The starting design is a 118-residue nanobody that sits with all three CDR loops against a largely helical patch of its target, a DUF7673 domain-containing protein from Pseudomonadota. Every structure and mutational effect described here is computed, not measured.

Target: MRPDQMTATERAALERLLEHARGDTHQSRRVADFLLAWWNAGACGAYDLTTGWAVDEAIAEDLCVVFRLATRANSYPDTLGYGPQFEAVVRSWRPELVKEH

Starting design: QVQLQESGGGLVQAGGSLRLSCAASAANFRIYSFGWYRQAPGKERAAAAAADFHGNTEAADSVKGRFTISRDNAKNTVYLQMNSLKPEDTAVYYCAAQNYFDADTVYWGQGTQVTVSS

Predicted starting complex, target first:
């Protein structure tokens, strides 16, 4: 999928989730877990669907939109133009992957 | 630290095939990109094939369609399938690895010799 094939609804939902993942709350961590499962489930872990029970309804709705996006995109979020934003989520919530020494 | 050990090199007739293996000791194998490089006598080391951490692959024009890099995340192993080998493919083949977040450090294996006879 090319970036111009993403709908405005999908783009807005993804950008709201990325903003939530910049926070430091329990919901922020759950959103980060979701996003990073799309970015690299092998390194960052798979997403536990039941964590959606513990997020606000607006967040849960955005998770559904972005899940559909990820499913139909057949591509990673960095190829959709969100590389730096997802890297920031990795640095915040998976710092062990960043340091080699 | 990452340690890389290549295997599978040897002598093969032109038109033949070999599969090289690279066993990697890395805590987070899946965040690494990998490459196969080769150095023929009297020449500089050159890239042959690469795989990023998402599994996207590239091959040098000289080997495109003949060499295929792959990775097995469960076995922490990278492969180079070499088909339709030519005498000009004779070289020492090196596995290389780089963490996505550490652009300054490349880990190298010790190399495995591939010799293609006519």

Numbering runs sequentially along each chain, without an antibody scheme. The binder's Ile31 (CDR1), Phe53 (CDR2), Tyr100 and Phe101 (both CDR3) gather around target Trp39. The binder's Tyr32, His54 and Tyr100 hydrogen-bond to target Glu100, Asp78 and Glu87, respectively. Each design is built from and compared with the template, meaning the best design so far.

Which is predicted to bind more strongly, the F53S/Y100F design or the template?

Prediction: The template. Binder Phe53 rests against target Trp39 and Asn40, a surface serine is too small to cover. Y100F keeps a ring but removes the hydroxyl suited to bonding with target Glu87. Either loss could matter, and the design has no reliable pose to distinguish them.

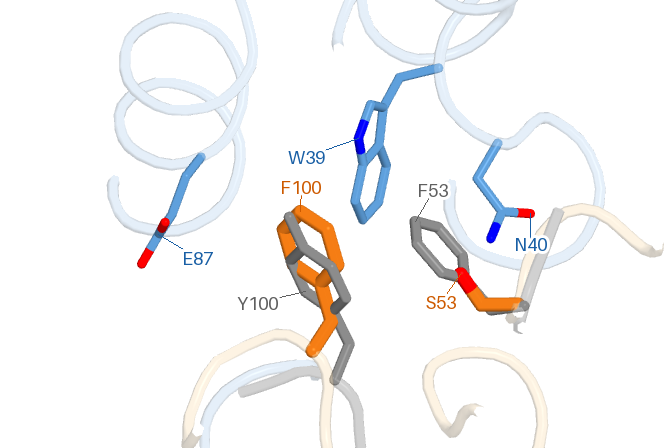
F53S and Y100F near target Trp39, Asn40 and Glu87, with old side chains gray, new ones orange and target residues blue. Throughout, dashed lines are the polar contacts of just the one model drawn; only those that persist from model to model count as bonds in the text.

Do F53Y and N56R make the modelled association less stable?

Prediction: Yes, it becomes less stable. F53Y adds a hydroxyl to the ring lying against target Trp39 and Asn40, which may be costly to bury. N56R adds charge at a CDR2 position that had no consistent target contact. The new contacts are uncertain, so neither mutation can be singled out.

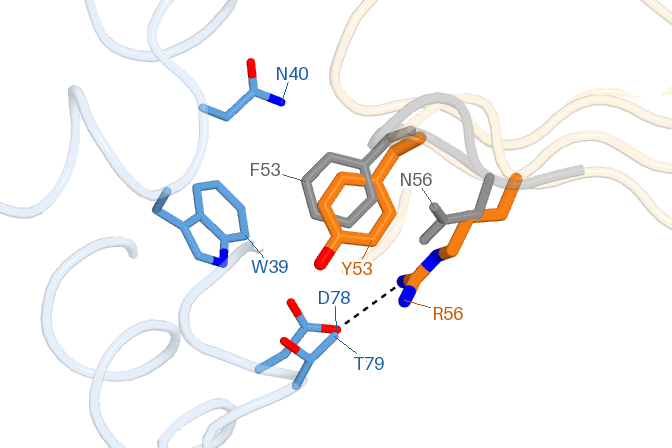
F53Y and N56R with target Trp39, Asn40, Asp78 and Thr79.

Are I31L and Y100F expected to make the binder stickier?

Prediction: No, less sticky. Both mutations are conservative, yet the binder can no longer be placed with confidence. Leucine branches differently from binder Ile31 and may fit target Trp39 less well, while phenylalanine again lacks a hydroxyl for target Glu87.

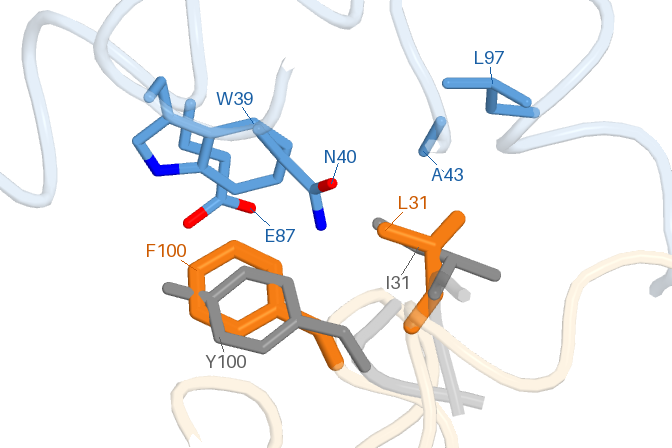
I31L and Y100F with target Trp39, Glu87 and Leu97.

What do H54M and Y107K do to the computed affinity?

Prediction: They lower it. Binder His54, in CDR2, lies against target Tyr76 and hydrogen-bonds to Asp78, a bond methionine's side chain cannot supply. Binder Tyr107, in CDR3, only grazes target Glu100. The lost bond is a plausible cause, but with no dependable pose, the lysine cannot be excluded.

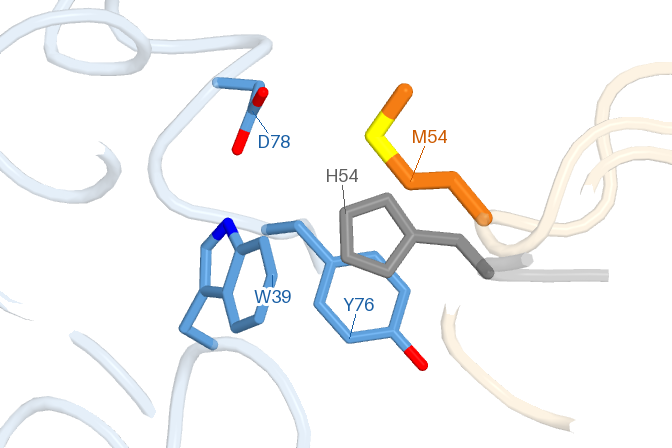
H54M with target Trp39, Tyr76 and Asp78.

How does the I31L/F101L design compare with the template in predicted affinity?

Prediction: It falls short. Binder Phe101 nestles among target Trp39, Glu87, Val90, Arg91 and Val98, and binder Ile31 also touches that tryptophan. The leucines preserve hydrophobicity but change shape, which suggests that fit matters here, although their placement is unresolved.

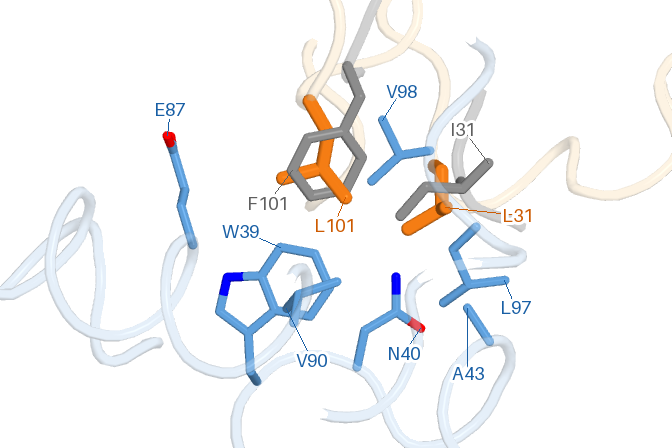
I31L and F101L with target Trp39, Val90, Leu97 and Val98.

Rank H54A/F101Y against the template: which should bind more strongly?

Prediction: The template binds more strongly. Alanine cannot reproduce binder His54's contacts with target Tyr76 and Asp78, and F101Y adds a polar group to a ring beside target Val90 and Val98. Either could be unfavorable, and no trustworthy pose emerges.

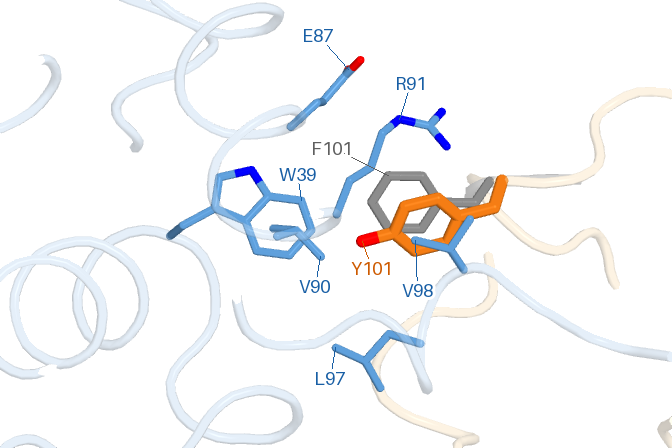
F101Y, laid onto the template's pose, with target Trp39, Val90, Arg91 and Val98.

Do Y32R and F101G destabilize the modelled complex?

Prediction: Yes, greatly. Glycine removes the entire side chain that binder Phe101 sets between target Trp39, Val90 and Val98, and makes the loop more flexible. Arginine could in principle replace binder Tyr32's hydrogen bond to target Glu100 with a salt bridge, but there is no convincing pose to support that.

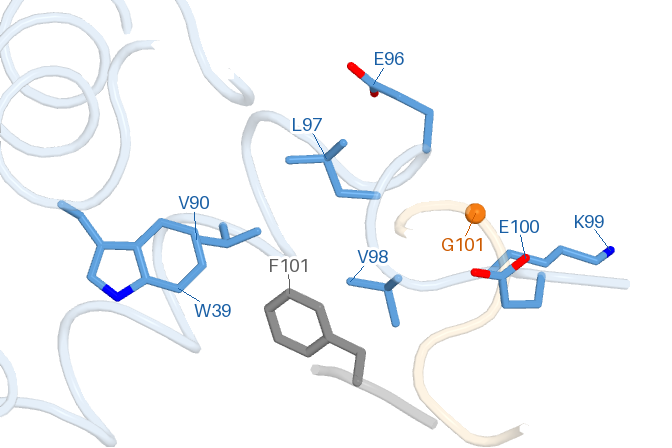
F101G, overlaid on the template's pose, with target Trp39, Val90 and Val98.

Is Y32D alone expected to make the binder stickier?

Prediction: No, far less sticky. Binder Tyr32 hydrogen-bonds to target Glu100, whereas aspartate is shorter and shares the glutamate's negative charge. The design has no clear placement, so the lost bond and charge repulsion are inferred causes.

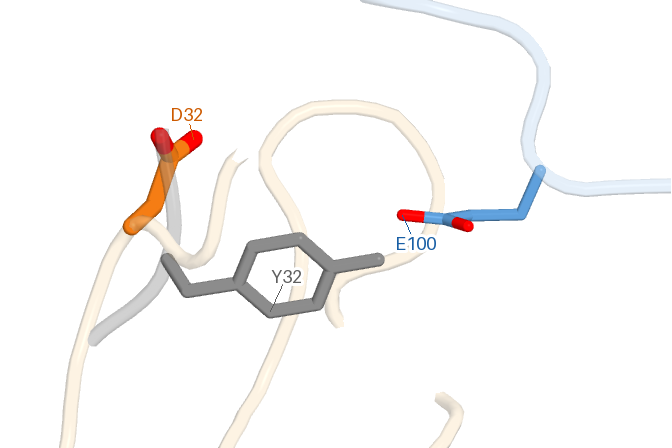
Y32D, superimposed on the template's pose, with target Glu100.

What does N99H do to the predicted affinity?

Prediction: It raises it. Binder Asn99, in CDR3, only brushes target Leu97 and Glu100. Histidine hydrogen-bonds to the backbone of target Leu97 and presses against Val98. Its larger, polar ring seems to bridge a gap that asparagine leaves open. N99H joins the template.

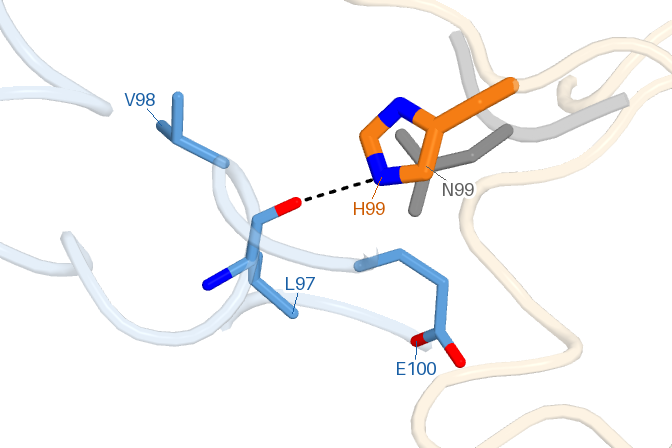
N99H with target Leu97, Val98 and Glu100.

How does F53I/F101L compare with this template in computed affinity?

Prediction: It falls short. Binder Ile53 still touches target Trp39 but loses the packing and backbone hydrogen bond that Phe53 makes with target Asn40. Binder Leu101 keeps target Glu87, Arg91 and Val98, adding a backbone hydrogen bond to Arg91, but leaves Trp39 and Val90. Elsewhere, binder His54 gains contact with target Trp39, while binder Tyr100 loses its bond to target Glu87. Together, the smaller side chains appear to fill the site less well than the rings.

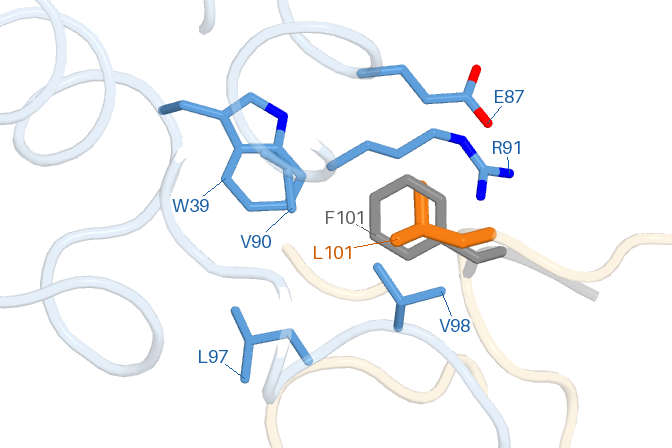
F101L with target Trp39, Glu87, Val90, Arg91 and Val98.

Which is predicted to bind more strongly, F53R/Y100I or the template?

Prediction: The template, by a wide margin. Two binder rings that lie against target Trp39 disappear at once. Arginine brings charge to a packing position, and isoleucine's side chain cannot hydrogen-bond to target Glu87. Both may contribute, though the new arrangement is undetermined.

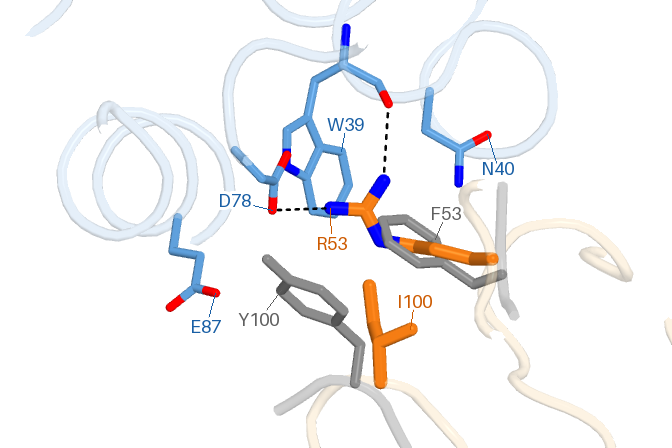
F53R and Y100I with target Trp39, Asn40, Asp78 and Glu87.

Do Y32D and F53L make the modelled association less stable?

Prediction: Yes, stability drops. The binder adopts a different pose, in which its Leu53 meets target Tyr76 instead of Trp39 and Asn40. Binder Tyr32 only skims target Glu100 in this template, and the aspartate replacing it finds no steady partner. With the whole pose changed, the cost is hard to assign to either mutation.

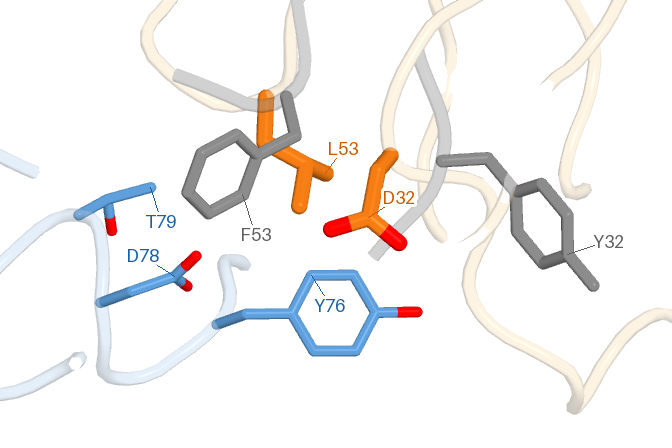
Y32D and F53L with target Tyr76, Asp78 and Thr79, the old binder laid onto the new pose.

Is Y100W expected to make the binder stickier?

Prediction: No, much less sticky. Binder Tyr100 lies against target Trp39 and Glu87 and hydrogen-bonds to the latter. Tryptophan is bulkier and holds its hydrogen-bond donor elsewhere, so it probably cannot do both jobs, though no reliable pose confirms this.

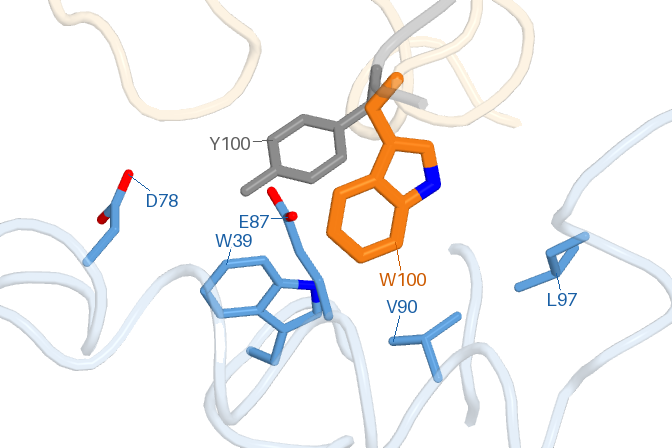
Y100W with target Trp39, Asp78 and Glu87.

What do H54R and D102N do to the computed affinity?

Prediction: They raise it. Like histidine, binder Arg54 rests on target Tyr76 and hydrogen-bonds to the backbone of Trp39, but it turns the hydrogen bond with target Asp78 into a salt bridge. In CDR3, binder Asp102 has no steady contact, whereas Asn102 lightly touches target Glu100, perhaps because repulsion is relieved. Binder Tyr107 also gains a hydrogen bond to that glutamate, and binder Ile31 reaches target Leu97. Both mutations plausibly suit this acidic surface, but their effects cannot be separated. Both join the template.

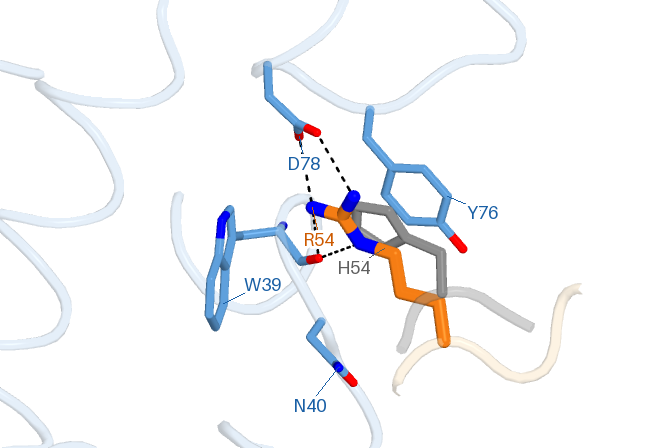
H54R with target Trp39, Asn40, Tyr76 and Asp78.

How does F101L alone compare with the updated template in predicted affinity?

Prediction: It falls far short. This isolates a mutation previously seen only in pairs. Binder Phe101 spans target Trp39, Glu87, Val90, Arg91 and Val98, and with leucine the binder's placement becomes uncertain. The site seems to need the broad, flat ring as well as its hydrophobicity.

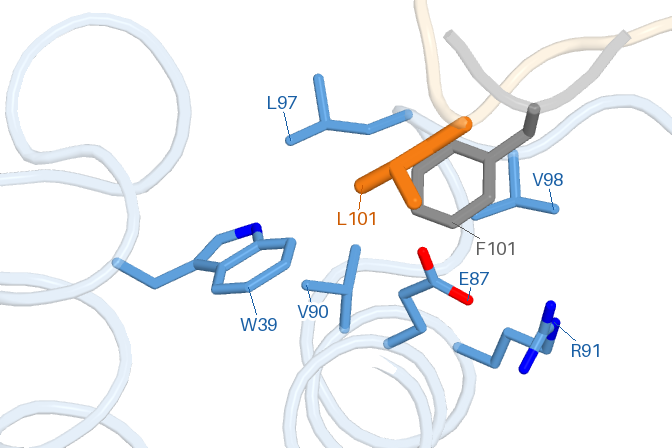
F101L among target Trp39, Glu87, Val90, Arg91 and Val98.

Rank N56Q/Q98R against the template: which should bind more strongly?

Prediction: The new design appears stronger. Binder Gln56 only grazes target Tyr76, as asparagine does, and binder position 98, in CDR3, makes no steady target contact before or after. The contacts do not explain the gain, though added positive charge might help at a distance. Both mutations are kept.

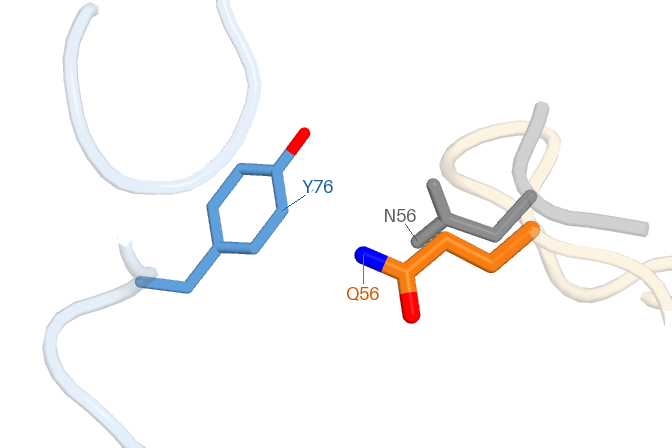
N56Q with target Tyr76.

The best design overall carries H54R, N56Q, Q98R, N99H and D102N. It is predicted to bind far better than the starting design, with moderate confidence in its modelled interface.

Final design: QVQLQESGGGLVQAGGSLRLSCAASAANFRIYSFGWYRQAPGKERAAAAAADFRGQTEAADSVKGRFTISRDNAKNTVYLQMNSLKPEDTAVYYCAARHYFNADTVYWGQGTQVTVSS

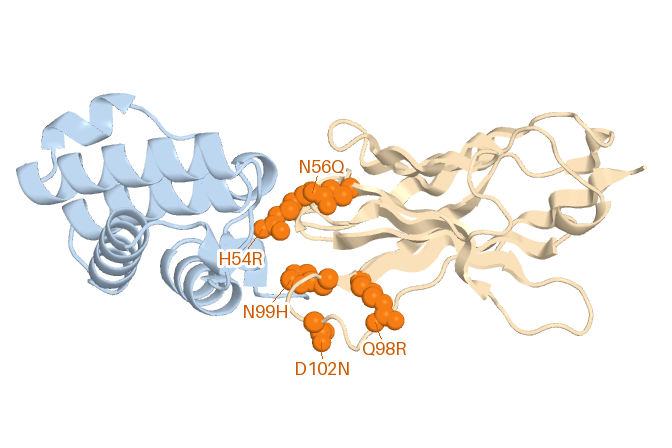
The whole final complex, with the target pale blue, the binder pale orange and side chains that differ from the start as orange spheres.

The predictions favor a binder that surrounds target Trp39 with closely fitting side chains: Ile31, Phe53, Tyr100 and Phe101. The evidence is clearest for binder Phe101, whose ring also reaches target Val90 and Val98, and binder Tyr100, which bonds to target Glu87. Support for the binder's Ile31 and Phe53 comes only from paired mutations.

Around that core, the predictions favor hydrogen-bond donors and positive charge. Binder His99 reaches the backbone of target Leu97, binder Arg54 pairs with target Asp78, and the binder's Tyr32, Asn102 and Tyr107 all hydrogen-bond to target Glu100 in the final model. The binder's Gln56 and Arg98 are favored as a pair, for unclear reasons. The changes to avoid in the binder are an acid at position 32, leucine at 101, tryptophan at 100 and, more tentatively, any trade of the core rings for small, aliphatic or charged side chains.